User: The target is a Vibrio peptidase S24/S26A/S26B/S26C domain-containing protein: MNDLEAFAKITNTDLLWIITGQNYTQANWLTPNQSIEICRDNSMTPTFTELTPVIIETIKTEQPIHNGVYCIGVTQGIAFRRLQWDEERQGFWLRCDNLHFEPQFSQAPNVIGKVVGAVMPVL

The starting binder is a nanobody: QVQLVESGGGSVQAGGSLRLSCAASGNTSSIKDYGWFRQAPGKEREGVAALNRGGRPFYYADSVKGRFTVSLDNAKNTVYLQMNSLKPEDTALYYCAALDRYGYLDTISVEEFAYWGQGTQVTVSA

Modelled complex:
């Protein structure tokens, strides 16, 4: 757990420099409504690997939340989850693409933005 | 480094409406979430509503759902709480709060918020 706690305290700018040697948070190619957040665990494997920089786009208040992958607020940080609307329960299943993680349910997740892309290193 | 100033409190009869404002100043670019809390006489401070810097609400207390609406004007760094169909039990000192990280799902707590305003009194008479 100490390694995860250390990663949680490192800023996105620091991690981007460590991973890529570049500062994507000031990149001119992002639109004003886009930002980069780092995937800091393996919960979305194989869709995102750990330490993947993920491009998110802010969702306006009036826009509905459709099924898709989103950046959400969680205790002490952020997480990436596949949101699935449940009409019967009137809320969202928050699923990890890594099936070793159990889904969580929330009627009102703190949705920061929609995932629109990722910066994948070629290994 | 963040300062929050509430306004818009006052006295109103039951069934009436009030709109609270919270102007943020200082290092406002660091703010991720805003929240409204209230404290009635003899009770602990409780969460009322919250939204993130994108302006999307993610929390309303059950007692205010459908009556209160939280909103954000990013250009003015100002958070609003529109309170409709007010009831005497809504009488409280209302606080604006801010958090420099994203908050937890389905709930908000006083202990997680870093910056606080001085509060604005709302009194609802029967």
């Amino acid at each position: 757990m100490n390694d995860l706690e250390a990663f949680a305290k490192i800023t996105n700018t620091d991690l981007l420099w460590i991973i890529t040697g570049q500062n994507y948070t000031q990149a001119n190619w992002l639109t004003p409504n886009q930002s980069i957040e780092i995937c800091r665990d393996n919960s979305m494997t194989p869709t995102f690997t750990e330490l993947t920089p993920v491009i998110i786009e802010t969702i306006k208040t009036e826009q509905p939340i459709h099924n898709g992958v989103y950046c959400i607020g969680v205790t002490q940080g952020i997480a990436f989850r596949r949101l699935q609307w449940d009409e019967e329960r009137q809320g969202f299943w928050l699923r990890c693409d890594n099936l070793h993680f159990e889904p969580q349910f929330s009627q009102a997740p703190n949705v920061i933005g929609k995932v629109v892309g990722a910066v994948m290193p070629v290994l | 480094q963040v300062q929050l100033v509430e306004s818009g409190g006052g006295s109103v009869q039951a069934g009436g409406s009030l709109r609270l404002s919270c102007a943020a100043s200082g290092n406002t670019s660091s703010i991720k979430d805003y929240g409204w809390f209230r404290q009635a006489p003899g009770k602990e401070r409780e969460g009322v509503a919250a939204l993130n810097r994108g302006g999307r609400p993610f929390y309303y207390a059950d007692s205010v759902k459908g009556r209160f609406t939280v909103s954000l004007d990013n250009a003015k760094n100002t958070v609003y709480l529109q309170m409709n169909s007010l009831k005497p039990e809504d009488t409280a000192l209302y606080y604006c709060a801010a958090l420099d990280r994203y908050g937890y799902l389905d709930t908000i707590s006083v202990e997680e918020f870093a910056y606080w305003g001085q509060g604005t009194q709302v009194t609802v008479s029967a």

Where do they meet?

Model: Mainly at target loops and strands around Lys60–Ile65, Thr75–Ile78 and Ser106–Ile112, which all three of the binder's CDR loops help to cover. Numbering is sequential along each chain, with no antibody scheme. Every structure and outcome here is predicted rather than measured.

User: Does changing the binder's leucine 99 to alanine make it better or worse?

Model: Neither; predicted binding stays comparable. Neither side chain makes steady target contact from this CDR3 position. The starting design remains the incumbent, the one to beat.

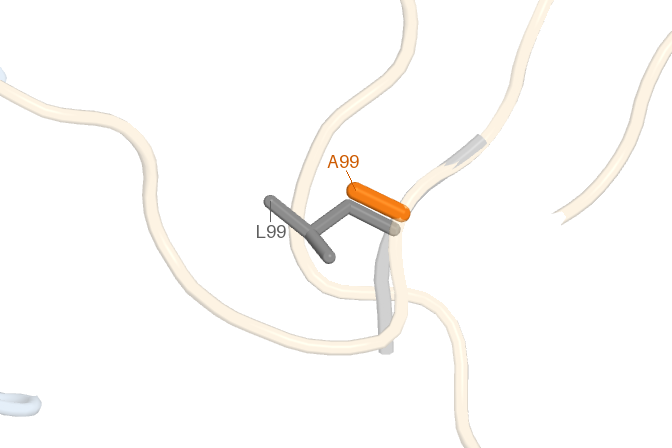
Leucine 99 to alanine, old side chain gray and new orange, with no target residue (blue in other close-ups) near enough to draw. Throughout, dashed lines are the polar contacts of just the one model drawn; the text counts only contacts that most of the models share.

User: Say we change tyrosine 102 to methionine. Gain, loss, or no real change?

Model: A large predicted loss. In CDR3, Tyr102 rests against the target's Ile78 and Ile112, whereas this candidate cannot be placed confidently. A flexible chain may be a poor substitute for a broad ring on that nonpolar surface.

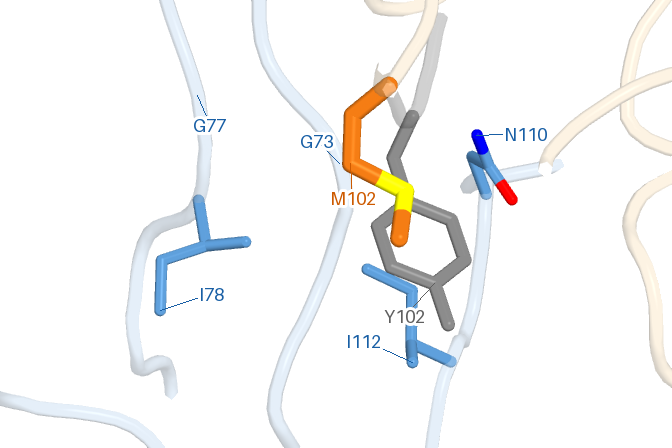
Tyrosine 102 to methionine, with target Ile78 and Ile112.

User: Does phenylalanine 58 to valine sacrifice binding strength?

Model: Yes, predicted strength falls sharply. Phe58 in CDR2 lies against the target's Asn110, and with valine no reliable arrangement emerges. The smaller side chain probably covers that residue less well.

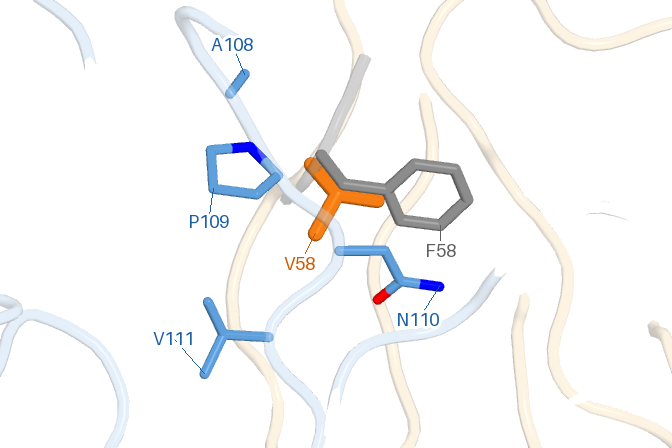
Phenylalanine 58 to valine, with target Pro109, Asn110 and Val111.

User: Estimate whether proline 57 to tryptophan plus aspartate 106 to tyrosine improves, impairs, or maintains binding.

Model: It likely impairs it severely, by the prediction. Pro57 in CDR2 grazes target Thr61, and Asp106 in CDR3 hydrogen-bonds to target Ser106. With both bulky replacements the placement is uncertain, and either could be responsible.

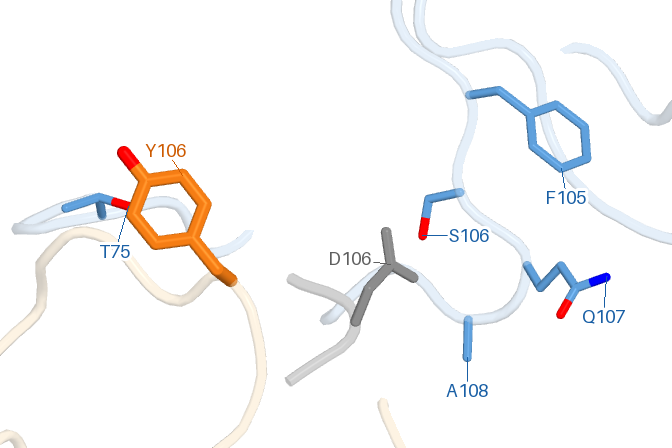
Aspartate 106 to tyrosine, overlaid on the incumbent's pose, with target Ser106 and Gln107.

User: Is the binder better or worse with arginine 56 to asparagine?

Model: It is predicted to be far worse. From CDR2, Arg56 hydrogen-bonds to the target backbone at Lys60, Thr61 and Gln63 and leans on Ile65. The candidate has no dependable fit, plausibly because asparagine lacks the reach to span that loop.

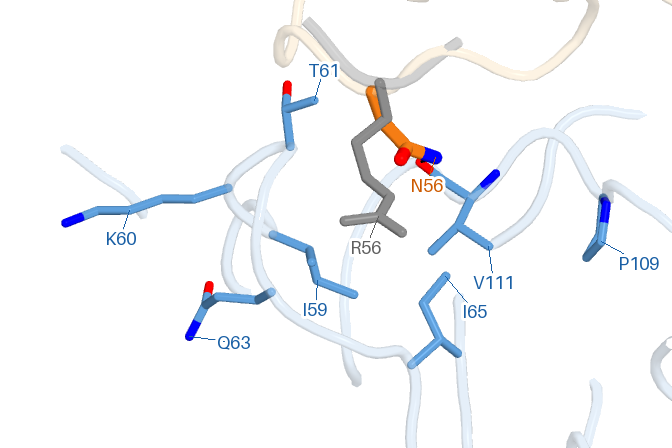
Arginine 56 to asparagine, with target Lys60, Thr61, Gln63 and Ile65.

User: Suppose we change aspartate 106 to valine. Gain, loss, or neither?

Model: A heavy computed loss. Valine cannot reproduce the aspartate side chain's hydrogen bonding to target Ser106, which may be why the complex becomes uncertain.

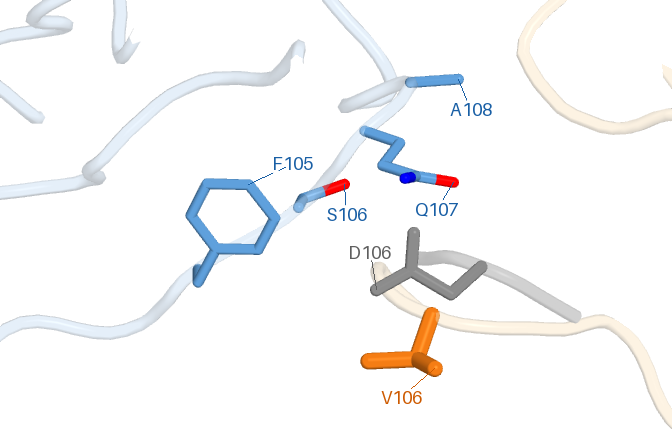
Aspartate 106 to valine, with target Ser106, Gln107 and Ala108.

User: Does arginine 53 to glutamate, together with tyrosine 104 to glutamate, sacrifice strength?

Model: No, predicted strength improves greatly, and this candidate becomes the incumbent. Position 53 in CDR2 has no steady target contact before or after. In CDR3, Tyr104 lies against target Thr75, which Glu104 only brushes.

Elsewhere, binder Pro57 settles onto target Thr61, and binder Tyr102 onto target Gly73 and Val74. The binder's Gly55 loses its backbone hydrogen bond to Thr61, and its Leu105 leaves target Pro109. Shifted packing or the more negative charge might help, but neither change can be credited alone.

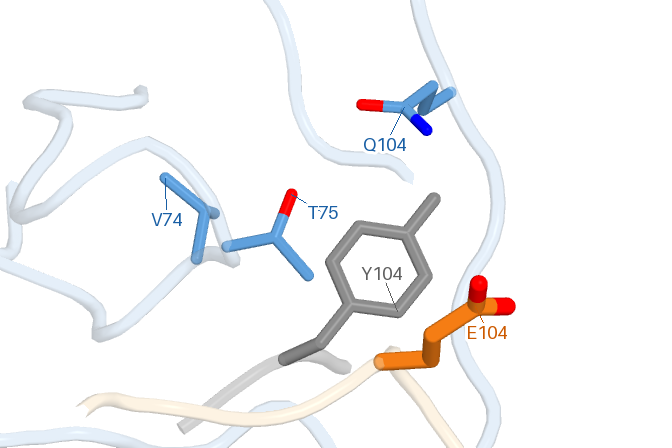
Tyrosine 104 to glutamate, with target Val74, Thr75 and Gln104.

User: Would tyrosine 102 to valine improve, impair, or maintain binding?

Model: It is expected to impair it badly. The incumbent's ring covers target Gly73, Val74, Gly77 and Ile112, while valine yields no trustworthy placement. Being hydrophobic is apparently not enough here.

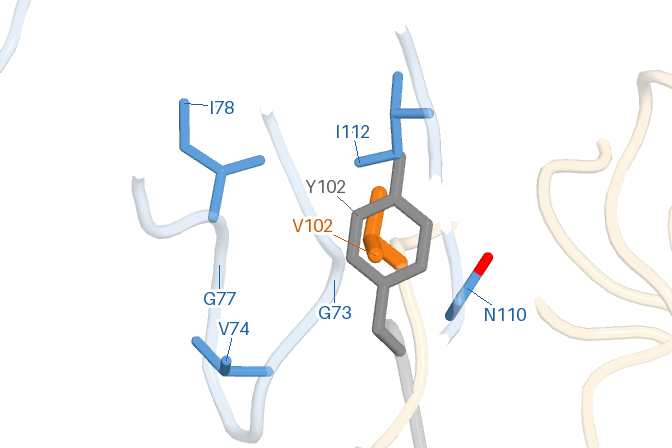
Tyrosine 102 to valine, with target Gly73, Val74, Gly77 and Ile112.

User: Do glycine 54 to asparagine and tyrosine 102 to arginine together make a better or worse binder?

Model: A far worse one, as modelled. In CDR2, Gly54 skims target Thr58; Asn54 presses against it and hydrogen-bonds to the target's Ile112 backbone. Arg102 keeps target Gly73, Gly77 and Ile112, trading Val74 for Ile78. Binder Gly55 and Glu104 gain hydrogen bonds, while Asp106 loses its packing against target Gln107. These contacts do not readily explain the drop.

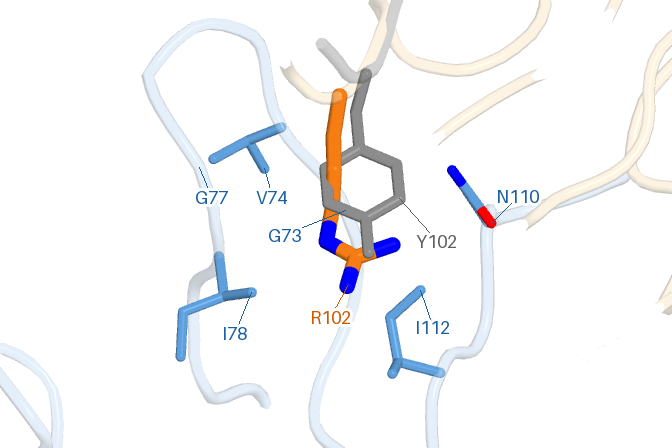
Tyrosine 102 to arginine, with target Gly73, Gly77, Ile78 and Ile112.

User: Say we put arginine 56 to asparagine into this incumbent. Gain, loss, or no real change?

Model: A large predicted loss. Arg56 touches target Ile59 and Ile65 and bonds to the backbone of Lys60 and Gln63. Asn56 instead hydrogen-bonds to the target's Val111 backbone, again suggesting it is too short to hold the loop that arginine reaches.

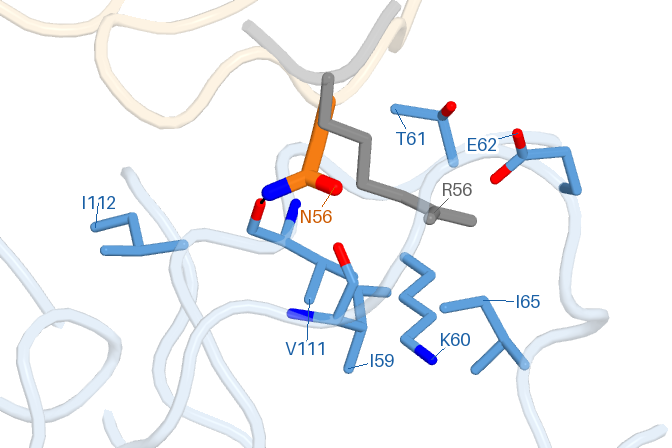
Arginine 56 to asparagine, with target Ile59, Lys60, Ile65 and Val111.

User: Does phenylalanine 58 to serine with aspartate 106 to asparagine cost strength?

Model: Yes, much of the computed strength. Ser58 still touches target Asn110. Asn106 keeps the hydrogen bond to target Ser106, but bonds to the backbone at Phe105 instead of Gln107 and Ala108, whose NH groups may prefer a carboxylate. Binder Lys65 gains a bond to target Gln107, and binder Pro57 leaves target Thr61. The two changes' effects cannot be separated.

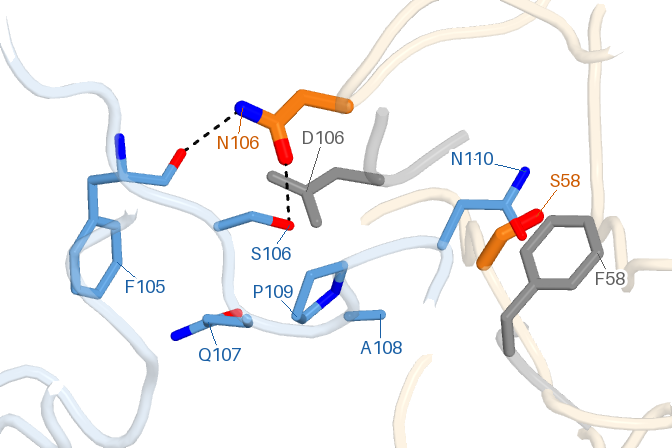
Aspartate 106 to asparagine and phenylalanine 58 to serine, with target Phe105 through Asn110.

User: Estimate the effect of tyrosine 102 to asparagine.

Model: Modelled binding is strongly impaired. The ring's contacts with target Gly73, Val74, Gly77 and Ile112 give way to an unresolved interface. A small polar amide probably cannot cover that patch.

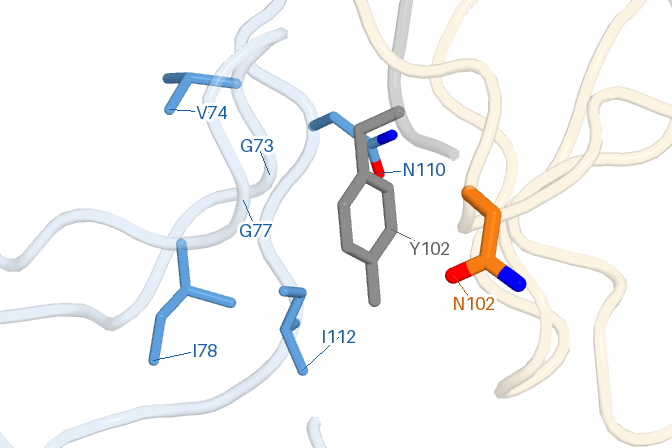
Tyrosine 102 to asparagine, overlaid on the incumbent's pose, with target Val74 and Ile112.

User: Does aspartate 33 to asparagine make the binder better or worse?

Model: Better in the prediction, so it becomes the incumbent. This CDR1 position hydrogen-bonds to target Asn110 either way. Binder Gly55 regains its bond to target Thr61, Tyr102 picks up target Ile78, and Gly103 forms a backbone-to-backbone hydrogen bond with target Thr75. A neutral amide, able to donate as well as accept, may let the loops settle more favorably.

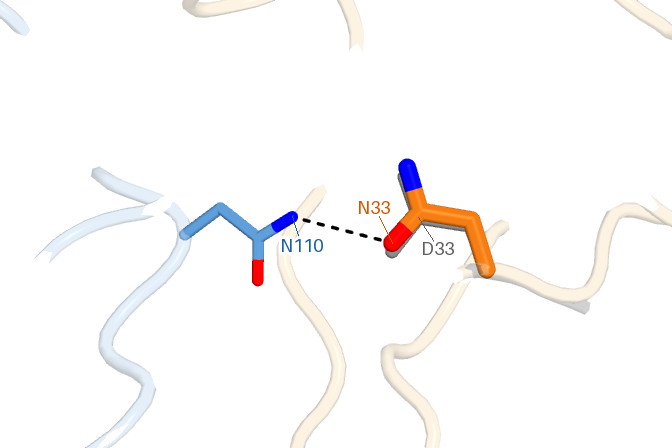
Aspartate 33 to asparagine, with target Asn110.

User: Suppose we change tyrosine 102 to aspartate. Gain, loss, or neither?

Model: A steep predicted loss. Tyrosine sits against target Gly73, Val74, Ile78 and Ile112, and aspartate leaves no convincing binding mode. Burying a short, charged group there is probably costly.

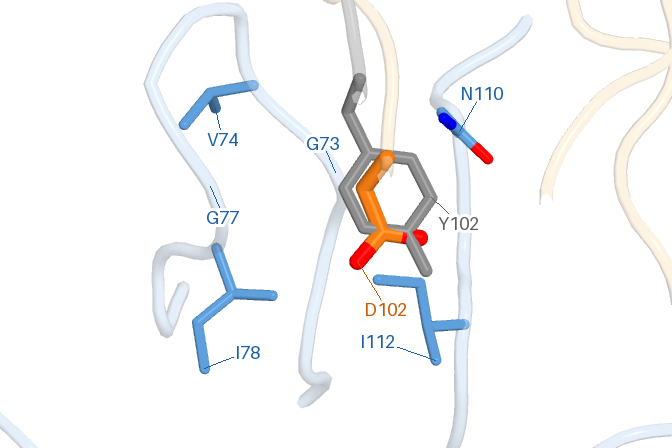
Tyrosine 102 to aspartate, with target Gly73, Val74, Ile78 and Ile112.

User: Does tyrosine 102 to phenylalanine plus aspartate 106 to tyrosine sacrifice strength?

Model: Yes, predicted strength drops greatly, and the binder's position becomes uncertain. Phenylalanine retains a ring for the target's nonpolar patch, but Tyr106 removes the carboxylate from a position bonded to target Ser106, Gln107 and Ala108. That alone might explain the result, so phenylalanine's own effect is unknown.

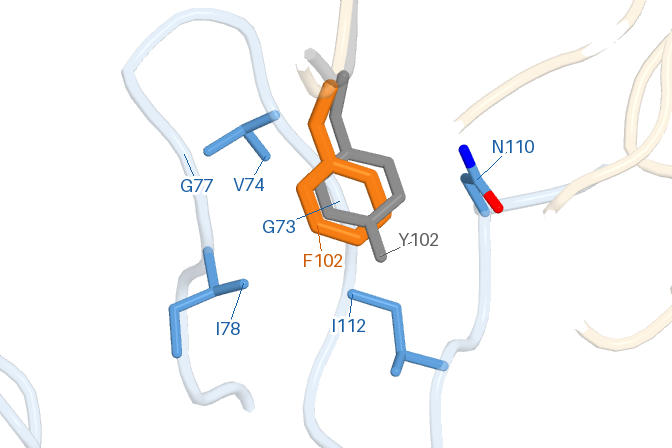
Tyrosine 102 to phenylalanine, overlaid on the incumbent's pose, with target Val74, Ile78 and Ile112.

User: Would leucine 99 to alanine improve, impair, or maintain this incumbent's binding?

Model: It is expected to improve it, and the change is kept. Neither residue steadily touches the target, so contacts do not explain the gain. Since the same change is neutral in the starting design, its effect may depend on the surrounding sequence.

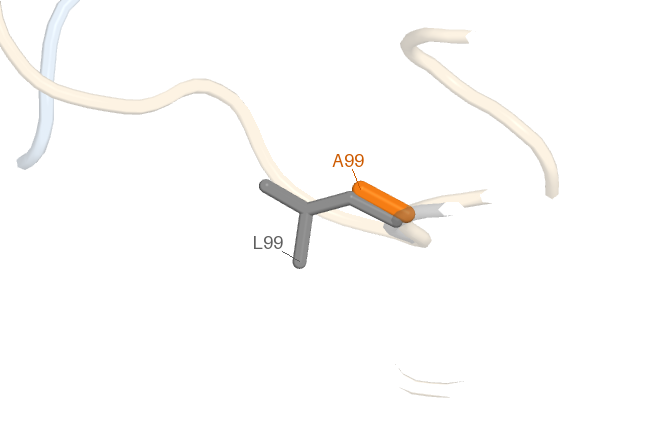
Leucine 99 to alanine, with no target residue near enough to draw.

User: Which design comes out best overall?

Model: The one combining aspartate 33 to asparagine, arginine 53 to glutamate, leucine 99 to alanine and tyrosine 104 to glutamate. It is predicted to bind far better than the start, with a confidently modelled interface.

Its sequence is: QVQLVESGGGSVQAGGSLRLSCAASGNTSSIKNYGWFRQAPGKEREGVAALNEGGRPFYYADSVKGRFTVSLDNAKNTVYLQMNSLKPEDTALYYCAAADRYGELDTISVEEFAYWGQGTQVTVSA

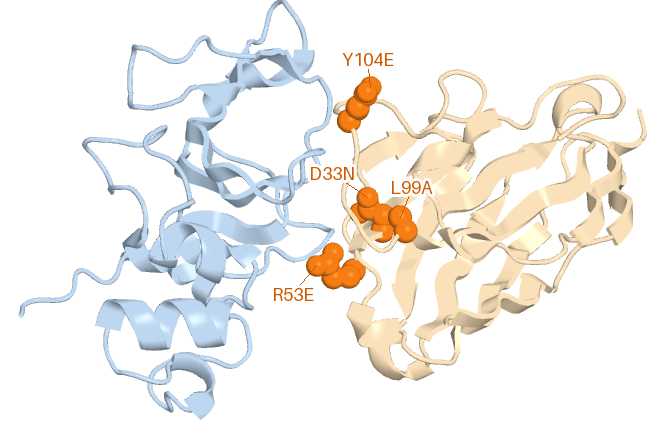
The final complex, target pale blue and binder pale orange, with side chains that differ from the start as orange spheres.

User: What does this target want from a binder?

Model: The predictions favor tyrosine at binder position 102, spread over target Gly73, Val74, Gly77, Ile78 and Ile112. They favor arginine's long reach and hydrogen-bond donors at 56, for the target's Lys60–Gln63 backbone, and aspartate at 106, for target Ser106 and the backbone just beyond it. Around target Asn110, they favor the binder's Phe58 ring and hydrogen bonds from its Asn33 and Asn52. Backbone bonds from binder Gly55 and Gly103 and packing from Pro57 and Leu105 complete the interface.

The predicted gains come from a conservative swap at 33 and from positions outside that core: the glutamates at 53 and 104 as a pair, and alanine at 99 in the improved sequence. The predictions argue against shortening Arg56 or Phe58, replacing Asp106, or giving up the aromatic ring at 102.